Client: The target is the acyl-CoA-binding protein from Solimonas sp. K1W22B-7.

Target sequence: MRTPPLFLLALMSDLKQIFEAAMSRLRLTGSRSAITQEQALRLHALHLQALHGDAASQRMTFADLDERSRHEAWIRLRGMSRDDAMRRYIAEVEDIFALQRRA

Starting binder: SREERQKIYQEAVKEYKQALARIKKLDLSPEEKKALGDKEDAKLMEKYEKELEKNGVDPDSADLILIILFNKVRAASQ

This is the structural model for those sequences.
Amino acid sequence: MRTPPLFLLALMSDLKQIFEAAMSRLRLTGSRSAITQEQALRLHALHLQALHGDAASQRMTFADLDERSRHEAWIRLRGMSRDDAMRRYIAEVEDIFALQRRA
Amino acid sequence: SREERQKIYQEAVKEYKQALARIKKLDLSPEEKKALGDKEDAKLMEKYEKELEKNGVDPDSADLILIILFNKVRAASQ
């Protein structure tokens, strides 16, 4: 049985670092009001999937329609790996800022 | 607790609605009102991010939830 090479462990570490940088970039932007409802919902679901994995299937009571919508967006990502959730989050953040550069 | 977090979300929405209503009444240009609205958005997001963190919501999750809620407030105010 082989352990992963050290350079592969470094690449995995780079993904988490890039993911954390994307979150920080989003938090520090002065244009958060330009993020659409659909973008924010996708980012929120991807963030939960990256941090926690699959949503719990047993939650049946929600405080309001907004909480339900956020949870349902997360449920739709069931089966997505944490790494894939990080990659999609990073790509979505890049798309948001690419559009802002054009404006 | 979950109940405390929901109360914080409701208060954040209420405070942002009141801020937008105050700005709307000012005798200012649309550009000046937008700038004030953006400043209120940033101020309230920082305030309520901290409140949510004290109640167990990490700052990045808190920011996204507040963005979602504040987008709905702005859409309803038009």

Consultant: All structures and binding changes here are a computer model's predictions, not measurements.

Client: What does Met45Ile do in the binder?

Consultant: It is predicted to boost binding, and becomes the current lead. Position 45, in the second helix, rests against target Arg32 with either side chain, while binder Asp63 loses its packing on target Arg27. The stiffer, branched isoleucine may support the hydrocarbon stem of Arg32 better than flexible methionine.

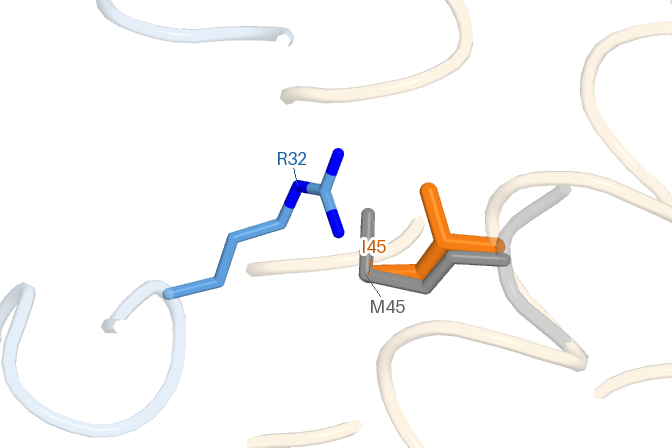
Met45Ile beside target Arg32, with the old side chain gray, the new one orange and target residues blue. These views use one predicted model apiece and draw its polar contacts as dashes; the discussion ignores those that don't recur across predictions.

Client: What about Ala42Glu, in the same helix?

Consultant: That gives a large predicted loss and is dropped. Ala42 only grazes target Arg32, and the mutant has no reliable docked arrangement. An acid near an arginine sounds attractive, so the contacts leave this result unexplained.

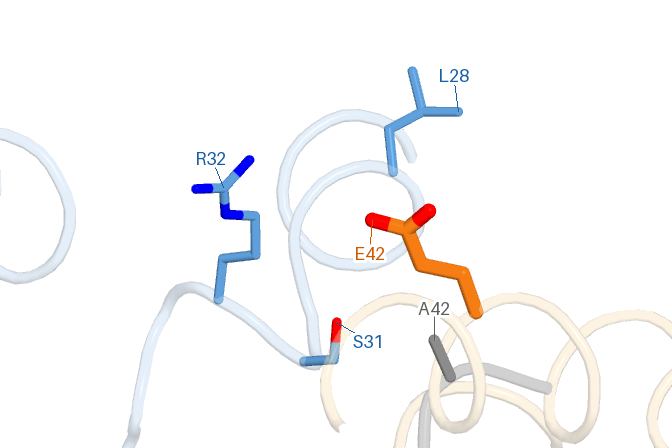
Ala42Glu with target Leu28, Ser31 and Arg32.

Client: And Glu49Ile?

Consultant: It is computed to be favorable and joins the current lead. This second-helix position trades a salt bridge with target Arg27 for glancing contact with Arg27 and Arg32. Meanwhile, binder Glu46 gains a salt bridge to Arg32, and binder Asp63 again packs against Arg27. Removing one acid may let the others pair better with these arginines.

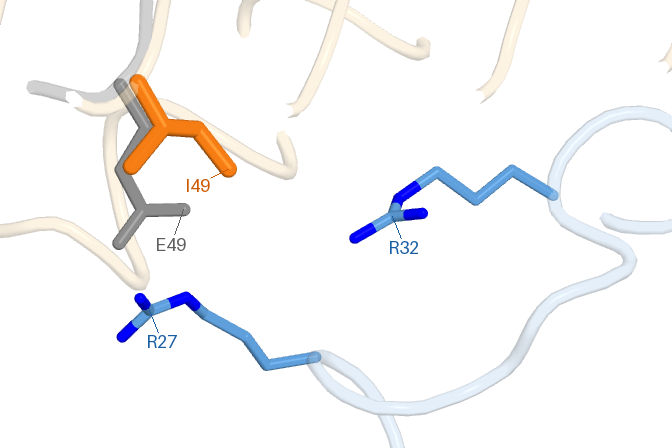
Glu49Ile with target Arg27 and Arg32.

Client: How does Ile45Gln/Leu64Thr/Ile68Met/Lys72Asn fare?

Consultant: It is predicted to diminish binding sharply, with no trustworthy placement, so the lead stays. In the lead's third helix, Leu64 lies against target Leu26, Leu43 and His44, Ile68 against target Ala40, Leu41, His44 and Arg70, and Lys72 pairs with target Asp66. The candidate alters all three along with the Ile45 contact, probably sacrificing both nonpolar packing and a charge pair. No single mutation can be blamed.

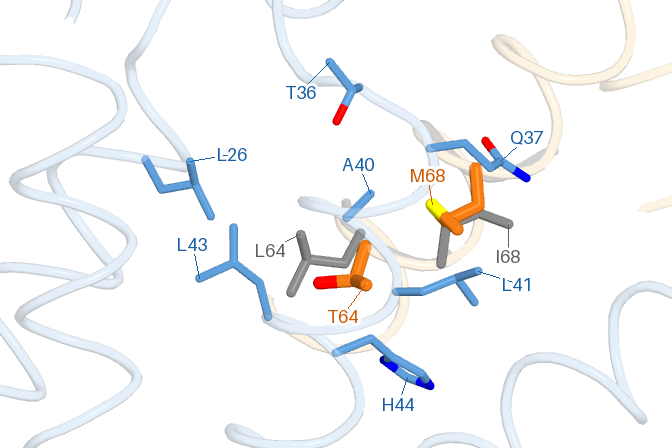
Ile68Met and Leu64Thr overlaid on the lead's pose, with target residues including Leu26, Ala40, Leu41, Leu43 and His44.

Client: What happens with Gln6Glu/Asp41Asn/Asp58Ala/Leu64Asp?

Consultant: The predicted loss is large, and the candidate, which cannot be positioned reliably, is set aside. Binder Gln6, Asp41 and Asp58 only skim the target. Leu64Asp is the natural suspect, since it would put a charge against target Leu26 and Leu43, where shedding its water is costly, but it is not isolated here.

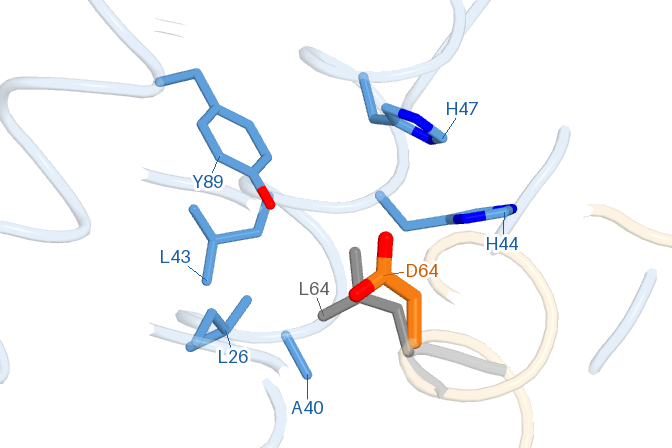
Leu64Asp overlaid on the lead's pose, with target residues including Leu26, Leu43 and His44.

Client: What does Ile45Val do alone?

Consultant: It is computed to be strongly unfavorable, so isoleucine stays. Valine still touches target Arg32, and binder Gln6 gains a hydrogen bond to target Asp64, but the salt bridge from binder Glu46 to Arg32 disappears. Being one carbon shorter, valine may hold the arginine less well. With methionine also behind isoleucine, both size and shape seem to matter.

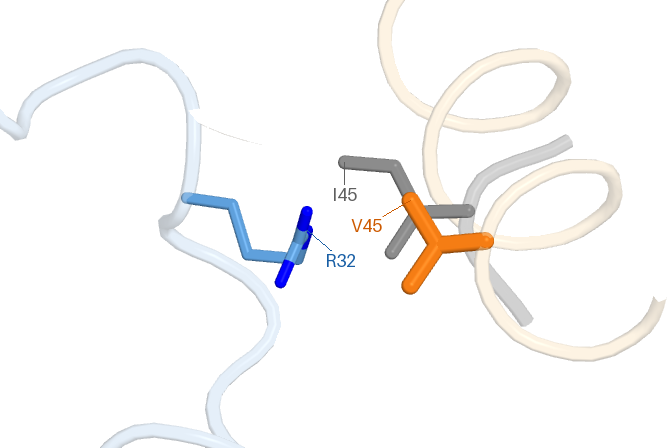
Ile45Val beside target Arg32.

Client: How about Arg2Glu/Gln6Leu/Asp63Lys/Leu64Val?

Consultant: A steep predicted loss rules it out, and its binding geometry is uncertain. In the lead, Arg2 of the first helix forms a salt bridge with target Glu67, though it also sits near the like charge of target Arg59, and binder Asp63 pairs with target Arg32. Reversing both charges could turn those pairs repulsive. The smaller side chain at 64 and the change at peripheral position 6 may contribute too.

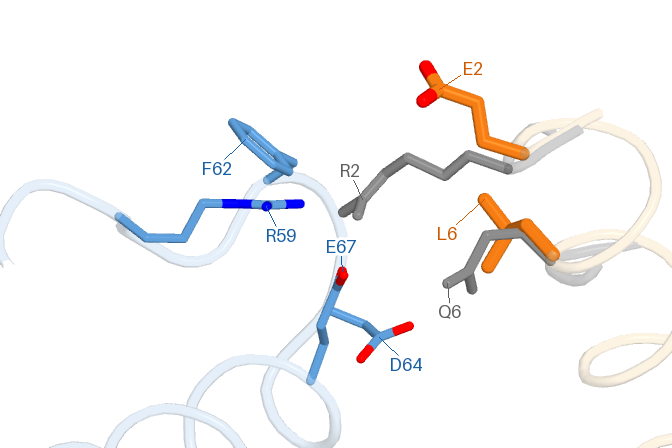
Arg2Glu and Gln6Leu overlaid on the lead's pose, with target Arg59, Phe62, Asp64 and Glu67.

Client: And Asp60Ser?

Consultant: This is predicted to diminish binding greatly and is not kept. Asp60, early in the third helix, nestles against target Met23 and Arg27, whereas the serine version has no dependable fit. Serine is smaller and neutral, so it presumably gives up both contact and attraction to the arginine.

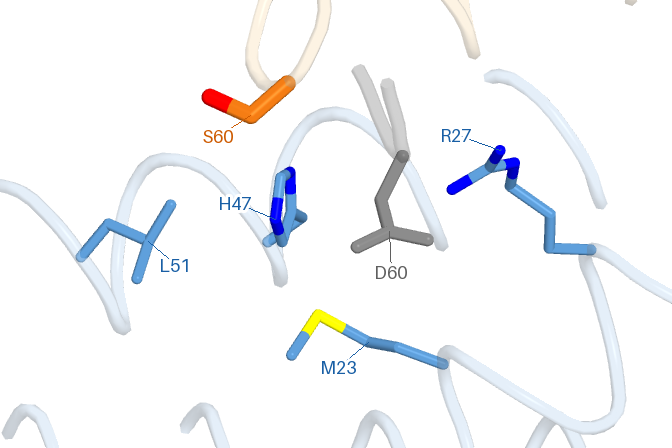
Asp60Ser overlaid on the lead's pose, with target Met23, Arg27, His47 and Leu51.

Client: What comes of Asp60Glu/Ser61Ala/Leu64Phe/Ile65Thr?

Consultant: The set is computed to be highly unfavorable, without a credible docking, and the lead stands. It lengthens the acid at 60, removes the hydrogen bond from Ser61 to target His47, adds bulk at 64, and puts a smaller, polar residue where Ile65 meets target His44 and Arg70. This stretch of helix may need a close fit, though the four effects cannot be separated.

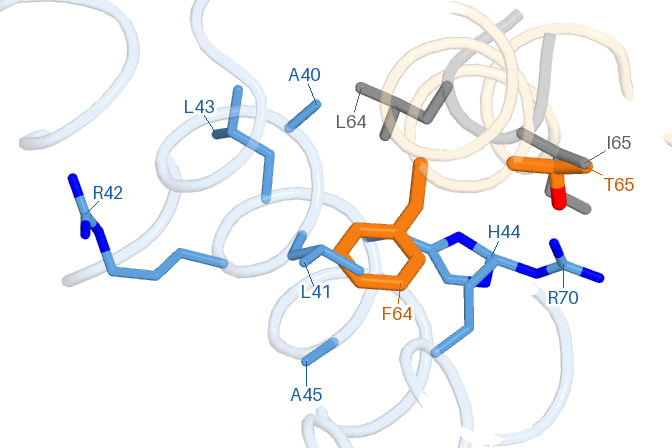
Leu64Phe and Ile65Thr overlaid on the lead's pose, with target residues including Leu43, His44 and Arg70.

Client: What is the result for Tyr16Phe/Asp41Glu/Ala42Glu/Val57Leu?

Consultant: It brings a predicted gain, and all four mutations enter the current lead. Binder Glu41 packs against target Arg32, which aspartate hardly reached. Glu42 also packs there, forming a salt bridge and a hydrogen bond to the arginine's backbone. Binder Asp38 adds packing on target Ser33, while binder Leu64 and Arg74 lose touch with target Leu26 and Ser33, respectively. Positions 16 and 57 make no consistent target contact.

Client: Why does Ala42Glu fare differently here?

Consultant: Its surroundings differ, with Ile49 and three accompanying mutations now present. Glu42 may need that setting to engage Arg32, but the credit belongs to the set.

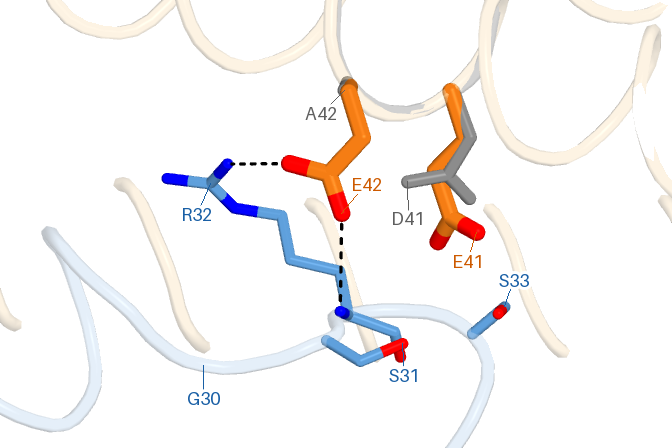
Ala42Glu and Asp41Glu with target Gly30, Ser31, Arg32 and Ser33.

Client: What about Glu41Lys/Glu42Leu/Ile49Asp/Asp58Asn?

Consultant: That candidate is predicted to diminish binding heavily and goes no further. Binder Lys41 shifts from target Arg32 to Ser33, and Leu42 keeps its packing on Arg32 but neither polar bond. Binder Ile45 loses Arg32 as well. Asp49 gains a salt bridge to target Arg27, and binder Asp60 and Ser61 find new hydrogen bonds, but these apparently cannot offset the looser grip on Arg32.

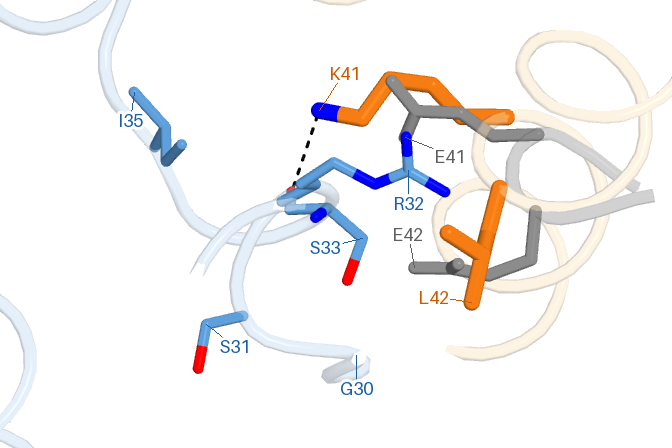
Glu42Leu and Glu41Lys with target residues including Arg32, Ser33 and Ile35.

Client: Does Ser61Leu matter?

Consultant: Predicted binding is essentially unchanged, so the lead keeps serine. A hydrogen bond to target His47 gives way to packing against His47 and Leu48, seemingly an even exchange.

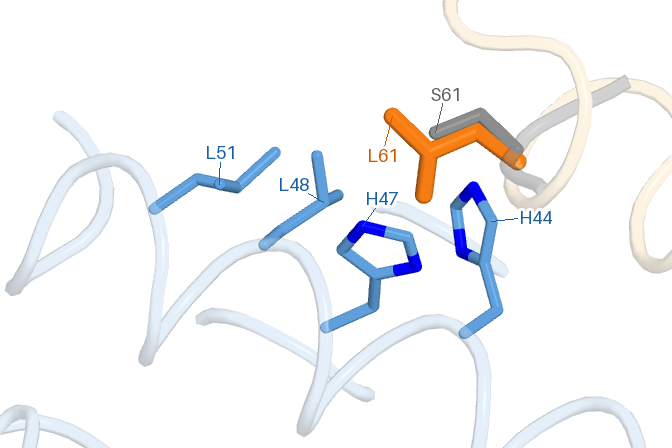
Ser61Leu with target His44, His47, Leu48 and Leu51.

Client: And Ile67Leu?

Consultant: It gives a predicted loss and is left out. In the third helix, leucine retains isoleucine's contacts with target Arg32 and Ile35 and adds Ala40. However, Arg32 loses its packing with binder Glu41, its backbone hydrogen bond with Glu42 and its salt bridge with Glu46. The different branching may nudge the arginine away from these partners.

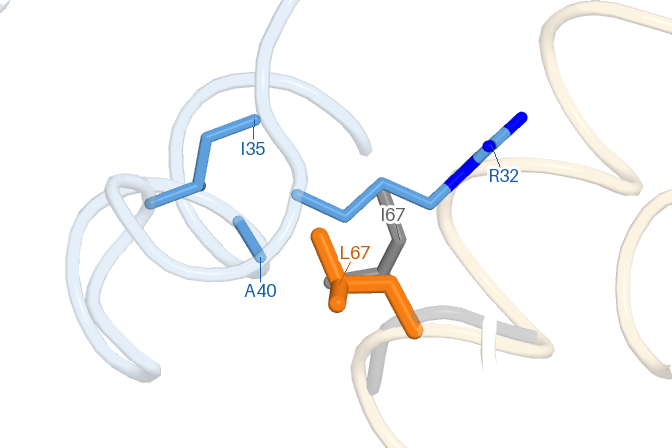
Ile67Leu with target Arg32, Ile35 and Ala40.

Client: How does Glu41Tyr do?

Consultant: It is computed to be unfavorable, so glutamate remains. Tyrosine still lies against target Arg32, but binder Asp38 loses its hold on target Ser33, and binder Asn71 its hydrogen bond to target Gln37. The bulky ring may disturb these neighbors, and it offers the arginine no negative charge.

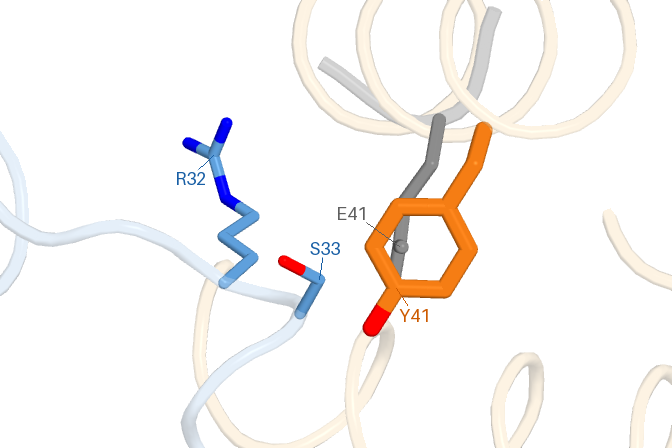
Glu41Tyr with target Arg32 and Ser33.

Client: What does Ile45Arg/Pro59Leu/Lys72Leu/Arg74Leu give?

Consultant: A large predicted loss, with no convincing bound arrangement, leaves the lead in place. Arginine at 45 would set a positive charge beside target Arg32, and leucine at 72 cannot form the salt bridge to target Asp66. The mutations also replace Pro59, which rests on target Arg27, and Arg74, which just brushes target Ser33. Their individual shares are unknown.

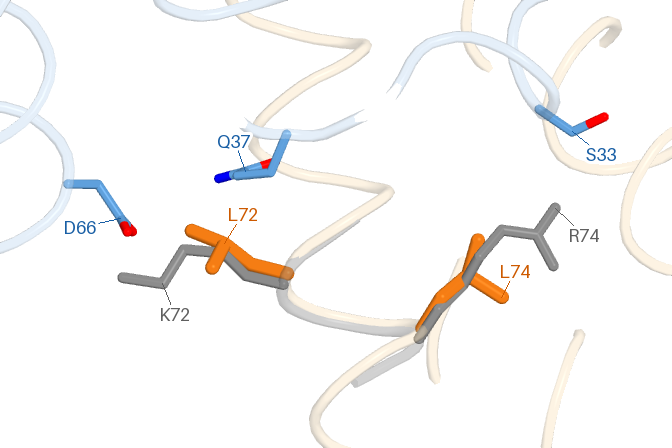
Lys72Leu and Arg74Leu overlaid on the lead's pose, with target Ser33, Gln37 and Asp66.

Client: And Ile68Ser?

Consultant: It is predicted to diminish binding severely and is discarded. Binder Ile68 packs against target Ala40, Leu41 and Arg70, with a backbone hydrogen bond to Gln37. The mutant's placement is unresolved, but small, polar serine would probably leave this largely nonpolar patch unfilled.

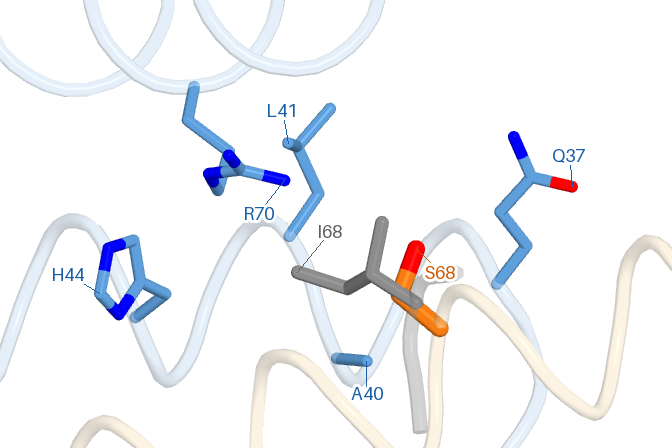
Ile68Ser overlaid on the lead's pose, with target Gln37, Ala40, Leu41, His44 and Arg70.

Client: Which design is best overall?

Consultant: The one carrying Tyr16Phe/Asp41Glu/Ala42Glu/Met45Ile/Glu49Ile/Val57Leu. It is predicted to bind far better than the starting binder, and its interface is modelled with confidence.

Final binder: SREERQKIYQEAVKEFKQALARIKKLDLSPEEKKALGDKEEEKLIEKYIKELEKNGLDPDSADLILIILFNKVRAASQ

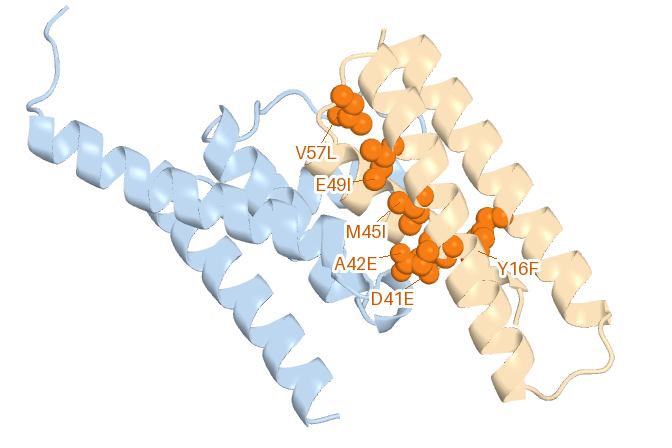
The final complex, with the target pale blue, the binder pale orange and side chains that differ from the start as orange spheres.

Client: What does this target want from a binder?

Consultant: The predictions favor enclosing target Arg32 with both shape and charge: isoleucines at binder positions 45 and 67, and acids at 41, 42, 46 and 63, although Glu42 is unfavorable when added alone to an earlier lead. Near target Arg27, they favor aspartate at 60 and isoleucine over glutamate at 49.

Along the third helix, they favor nonpolar Leu64, Ile65 and Ile68 against the target surface from Ala40 to His44 and Arg70, with the clearest evidence for Ile68. Binder Arg2 and Lys72 supply positive partners for target Glu67 and Asp66, though neither is changed alone. Position 61 accepts serine or leucine.

The predictions argue against serine at 60 or 68, tyrosine at 41, and even the conservative valine at 45 or leucine at 67. Combinations that put positive charge beside Arg32 or replace Leu64 also fare poorly. An extra contact appears to be worth little if it loosens the network around Arg32.